Interviewer: What surface does this 92-residue minibinder cover on its target, a limonene-1,2-epoxide hydrolase domain-containing protein from Sphingobium?

The target sequence is: MATPIETVTAFFSGWTGGPGALQELIAKYFTPETVWETIGSETTYGIDQAIDLCNRLENDAPPFKFVLEWSAIAADGDMVLSERIDHYYNLDGSKRTMIKCMAICQVRDGKIVMWRDYFNHSDWAAVLQAPEVAA

The starting binder is: GELSYEEKVEEIVDKLAKMFFYYRDRGRFENDDDDDDVDREEFEEVMRPEMRKNVLYYFPDLSEDAQEALVEFLLDVLYSRVRALELAARRR

Designer: It covers helices bearing both acidic and hydrophobic side chains, along with neighboring loops, including the one around the target's Pro19. All structures and binding effects here are computed, not measured. Each variant is compared with the baseline, the best design up to that point.

Interviewer: Is Y22V, in the binder's first helix, something I'd regret ordering?

Designer: No, predicted binding improves greatly, and it becomes the baseline. Tyr22 hydrogen-bonds to the target's Asp48 and rests against Ile51, whereas valine sits against Ala27. The binder's Lys15 also gains contact with the target's Gly17 backbone and Ala21, and its Lys18 reaches Glu24. The smaller side chain may let the helix settle closer.

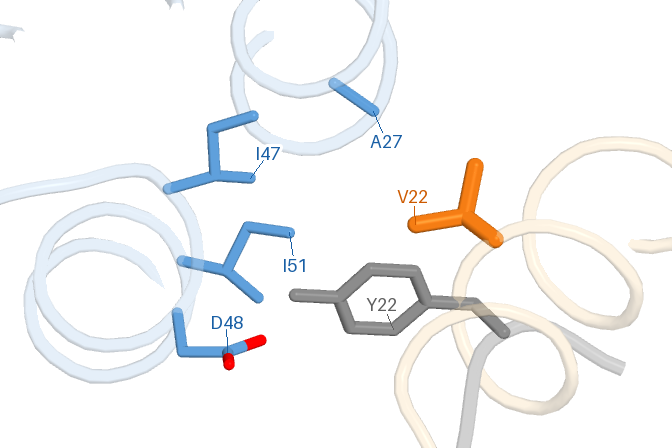
Y22V near the target's Ala27, Asp48 and Ile51, with the old side chain gray, the new one orange and target residues blue. Each close-up shows one of several predicted models, with close polar atoms joined by dashes; a bond that most other predictions lack is treated as absent in the text.

Interviewer: Does R26K, further along that helix, bind more tightly than the baseline?

Designer: No, it is predicted to bind far less tightly. Arg26 lies against the target's Ile47 and Asp48 and forms a salt bridge with the latter. With lysine, no reliable binding arrangement emerges. Charge alone seems insufficient, so arginine's flat, hydrogen-bonding tip may matter.

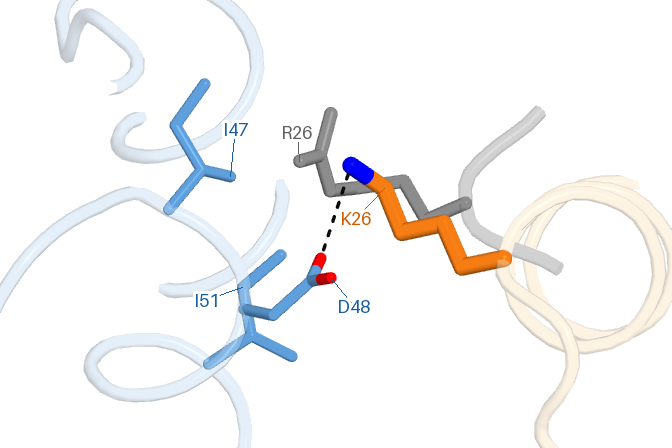
R26K beside the target's Ile47, Asp48 and Ile51.

Interviewer: Does E50K, in the second helix, reduce affinity?

Designer: Yes, predicted affinity drops sharply, although Glu50 sits near a like charge, the target's Glu58. Lys50 finds no lasting partner. The binder's Lys53 trades its salt bridge with Glu58 for a backbone hydrogen bond, and its Lys15 leaves the target's Ala21. Perhaps Glu50 helps position Lys53.

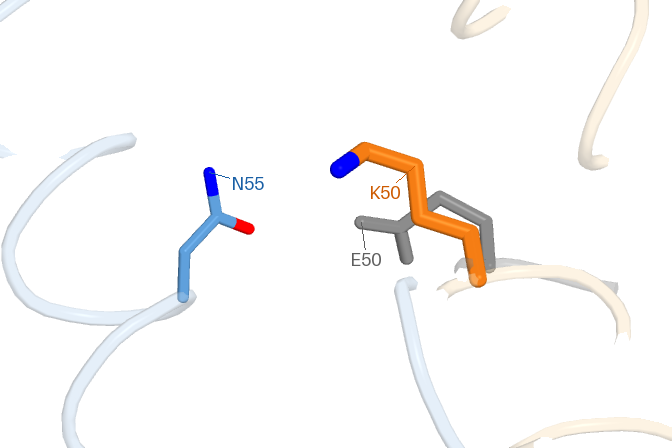
E50K with the target's Asn55.

Interviewer: Would I regret K53Q, in the same helix?

Designer: Probably, as modelled binding gets much worse. Lys53 lays its chain against the target's Pro19 and pairs its charge with Glu58. Neutral glutamine cannot form that salt bridge, which may be why the complex becomes uncertain.

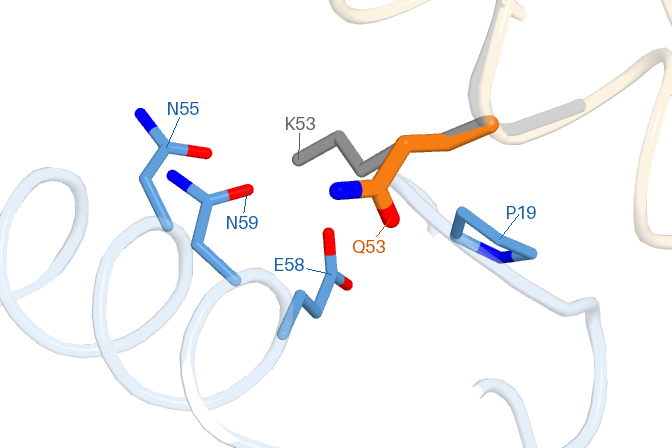
K53Q laid onto the earlier design's pose, near the target's Pro19, Glu58 and Asn59.

Interviewer: Does P60T, in the loop after that helix, bind more tightly?

Designer: No, about as tightly in the prediction, so proline stays. Both side chains touch the target's Leu91, suggesting that this contact doesn't require proline's ring.

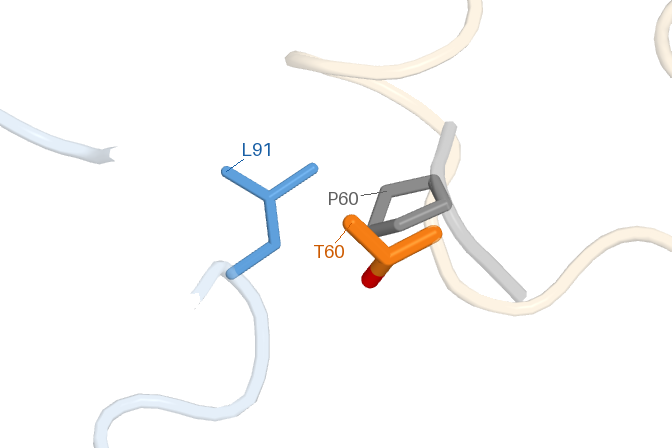
P60T next to the target's Leu91.

Interviewer: Does K53V reduce affinity?

Designer: Yes, computed affinity falls steeply, and the binder's placement is unresolved. Valine is hydrophobic, but short and uncharged. It probably cannot replace lysine's combination of covering the target's Pro19 and reaching Glu58.

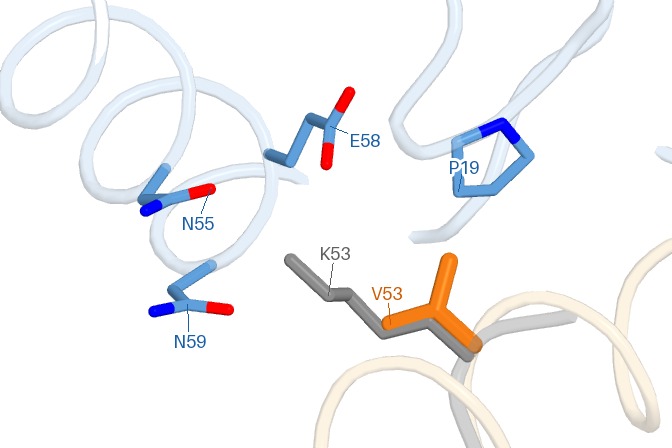
K53V overlaid on the earlier design's pose, with the target's Pro19, Asn55 and Glu58.

Interviewer: Is M19N, in the first helix, one I'd regret?

Designer: Probably, since predicted binding is far weaker. Met19 nestles against the target's Gln23, while the asparagine variant has no dependable docking position. A shorter, polar side chain plausibly loses that packing, and asparagine also suits helices less well.

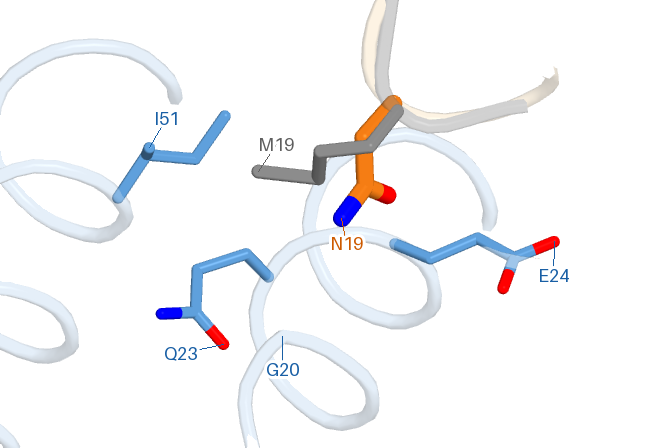
M19N laid onto the earlier design's pose, near the target's Gly20, Gln23 and Glu24.

Interviewer: Does R28K, in the loop after the first helix, tighten binding?

Designer: No, predicted binding is about level, and arginine stays. Arg28 forms salt bridges with the target's Asp48 and Asp52. Lysine only grazes Asp52, while the binder's Met19 gains contact with the target's Glu24. A positive charge near these acids may be enough.

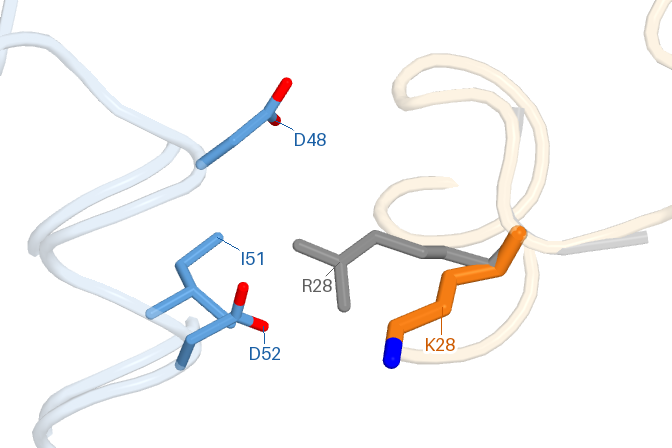
R28K beside the target's Asp48, Ile51 and Asp52.

Interviewer: Does K53E lower affinity?

Designer: Yes, by a wide margin in the prediction, and no trustworthy complex appears. It puts an acid where lysine pairs with the target's Glu58. Repulsion may contribute, but the neutral replacements also fare badly, so losing lysine's charge and reach is the likelier common cause.

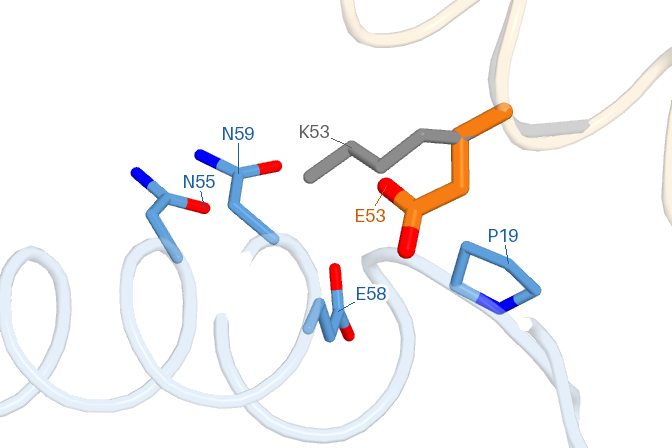
K53E overlaid on the earlier design's pose, with the target's Pro19, Glu58 and Asn59.

Interviewer: Would I regret N54V, at the next position?

Designer: Probably, because modelled binding is much poorer. Asn54 hydrogen-bonds to the backbone of the target's Pro19. Valine's side chain cannot do that, and the binder's position becomes uncertain, suggesting that this bond anchors it to the loop.

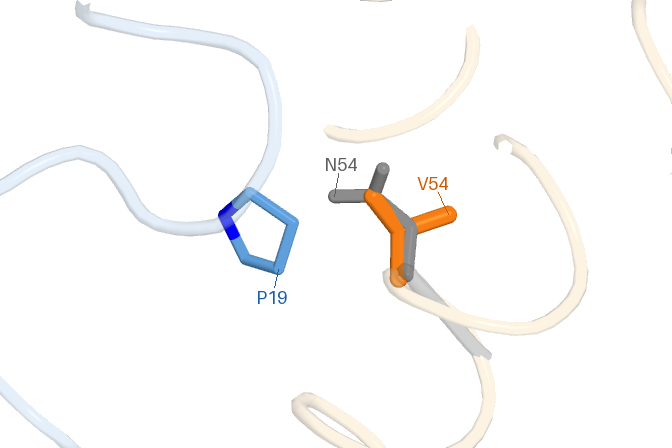
N54V laid onto the earlier design's pose, beside the target's Pro19.

Interviewer: Does M19E/R26A bind more tightly than the baseline?

Designer: No, it is expected to bind far less tightly, and it has no convincing docked arrangement. Glutamate puts a charge where Met19 meets the target's Gln23, while alanine removes the side chain that reaches the target's Ile47 and Asp48. Either could be responsible, or both.

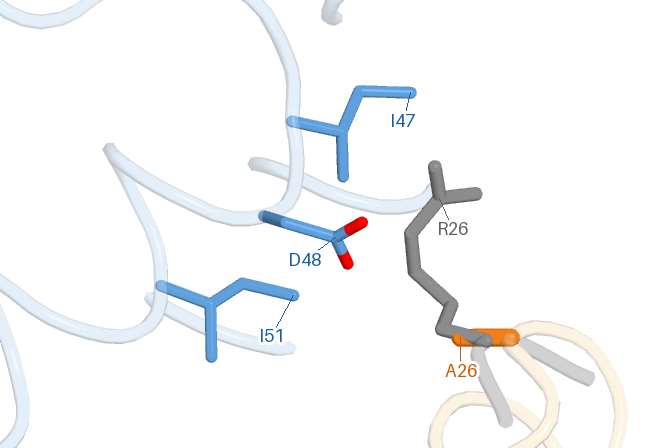
R26A overlaid on the earlier design's pose, near the target's Ile47, Asp48 and Ile51.

Interviewer: Does V22I/L56H, spanning the first and second helices, reduce affinity?

Designer: No, predicted affinity holds roughly steady, and neither substitution is kept. Ile22 retains the target's Ala27 and adds Glu24. His56 keeps leucine's contact with the target's Pro63 and adds Leu91. However, the binder's Lys15 loses the target's Ala21. Both substitutions seem tolerated, although opposing effects could cancel.

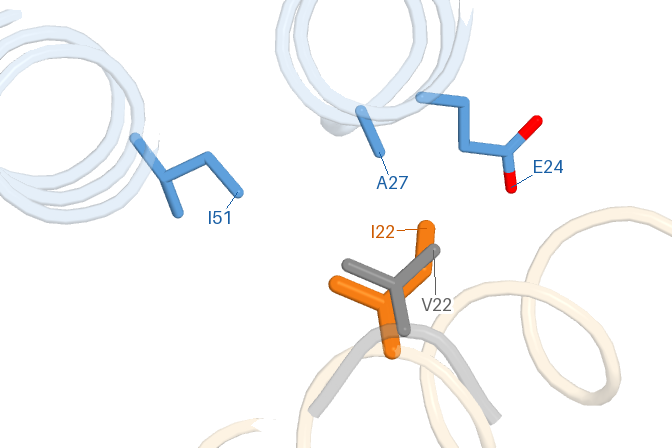
V22I with the target's Glu24, Ala27 and Ile51.

Interviewer: Is E64A/S80E, in the third helix, something I'd regret?

Designer: No, predicted binding improves, and the pair joins the baseline. Neither position makes lasting contact with the target before or after, so contacts don't explain the gain. An effect on helix stability or charge distribution is conceivable, but neither substitution can be credited alone.

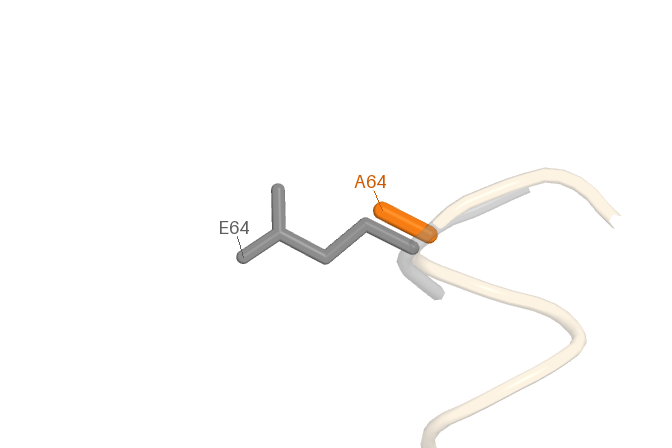
E64A, with no target residue close enough to be drawn.

Interviewer: Does K18R, in the first helix, bind more tightly?

Designer: Yes, more tightly in the prediction, and it is carried forward. Lys18 only leans on the target's Glu24, whereas arginine keeps that contact and adds a salt bridge. The binder's Met19 also shifts from the target's Gly20 to Glu24. Arginine's longer reach and broader tip probably suit this acid better.

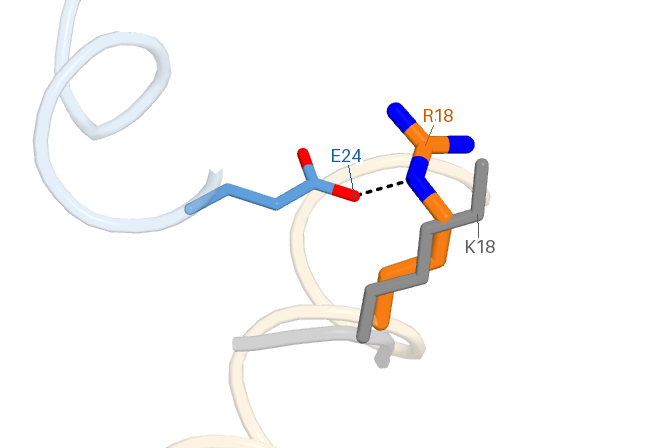
K18R next to the target's Glu24.

Interviewer: Does R28Q reduce affinity?

Designer: Yes, computed affinity decreases. Glutamine gives up the salt bridges to the target's Asp48 and Asp52 and makes no stable contact. The binder's Arg26 gains packing against Asp48, apparently without compensating. Given that lysine is tolerated on an earlier baseline, charge looks important here.

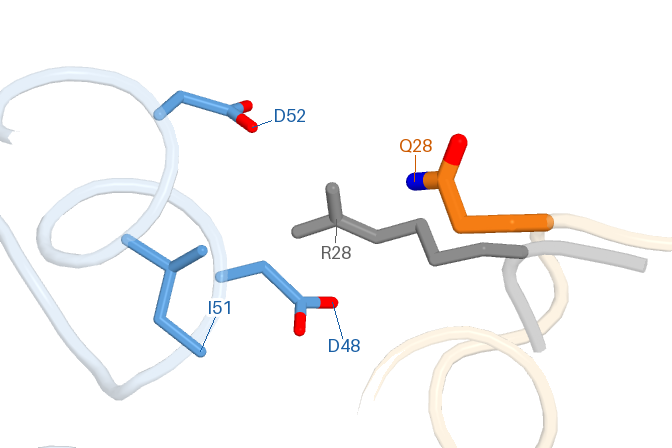
R28Q near the target's Asp48, Ile51 and Asp52.

Interviewer: Would I regret R26H?

Designer: Probably, as predicted binding gets worse. Histidine still touches the target's Ile47, but its link to Asp48 is a hydrogen bond instead of a salt bridge. The binder's Arg28 adds a hydrogen bond to the Asp48 backbone. Histidine holds a defined position where lysine doesn't, hinting that a flat, hydrogen-bonding group helps and that arginine usefully adds charge.

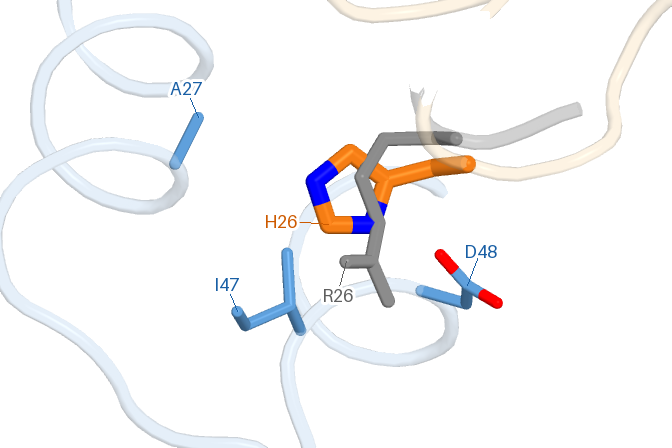
R26H with the target's Ala27, Ile47 and Asp48.

Interviewer: Does M19F/R28K bind more tightly than the baseline?

Designer: No, far less tightly in the model. Phe19 keeps the target's Gln23 but touches Gly20 in place of Glu24. Lys28 keeps the salt bridge to the target's Asp52 and loses Asp48. R28K alone changes little on an earlier baseline, which casts suspicion on the rigid phenylalanine ring, though the combination could be responsible.

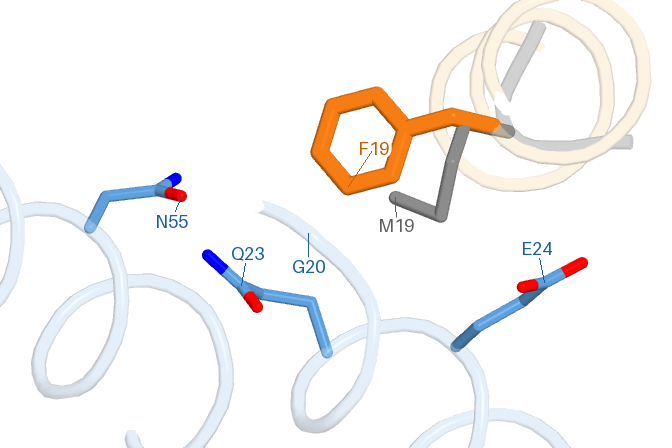
M19F among the target's Gly20, Gln23, Glu24 and Asn55.

Interviewer: Does R28F reduce affinity?

Designer: Yes, predicted affinity declines. Phenylalanine merely brushes the target's Asp48 and Asp52, where arginine forms salt bridges. As with glutamine, the missing positive charge is the likely reason, and aromatic bulk doesn't replace it.

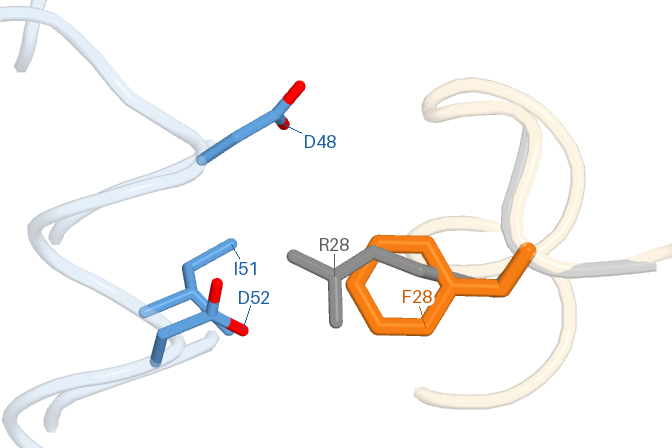
R28F beside the target's Asp48, Ile51 and Asp52.

Interviewer: Which design comes out best overall?

Designer: The one carrying K18R/Y22V/E64A/S80E. It is predicted to bind far better than the starting design, with a confidently modelled interface.

Its sequence is: GELSYEEKVEEIVDKLARMFFVYRDRGRFENDDDDDDVDREEFEEVMRPEMRKNVLYYFPDLSADAQEALVEFLLDVLYERVRALELAARRR

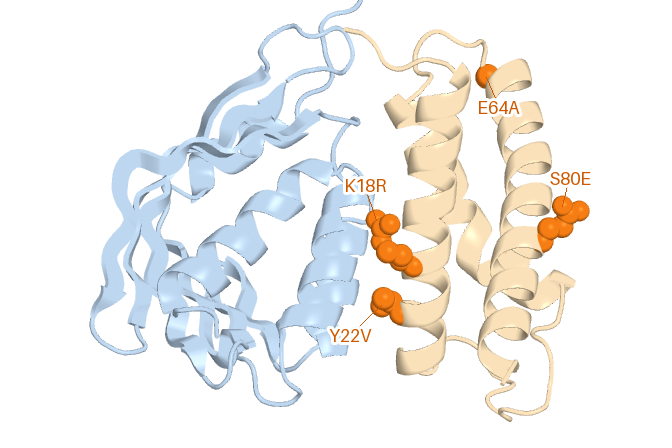
The whole final complex, with the target pale blue, the binder pale orange and side chains that differ from the start as orange spheres.

Interviewer: So what does this target want from a binder?

Designer: The predictions favor positive side chains facing its acids. That means arginine at binder position 18 for the target's Glu24, arginine at 26 for Asp48, arginine or possibly lysine at 28 for Asp48 and Asp52, and lysine at 53 for Glu58.

Between these, they favor a compact hydrophobic residue at binder position 22, against the target's Ala27, and flexible methionine at 19, against Gln23 and Glu24. The binder's Lys15 and Asn54 hydrogen-bond to the backbone of the target's Pro19 loop. Its Tyr57 covers the target's Gly18, Pro19, Lys65 and Leu91, although no variant tests Lys15 or Tyr57. Binder positions 56 and 60, by the target's Pro63 and Leu91, appear more forgiving.

The predictions argue against tyrosine at binder position 22, asparagine at 19, valine at 54, an uncharged residue at 28, and replacing Arg26 or Lys53. They also favor keeping the binder's Glu50 over lysine, even though it sits beside an acid on the target.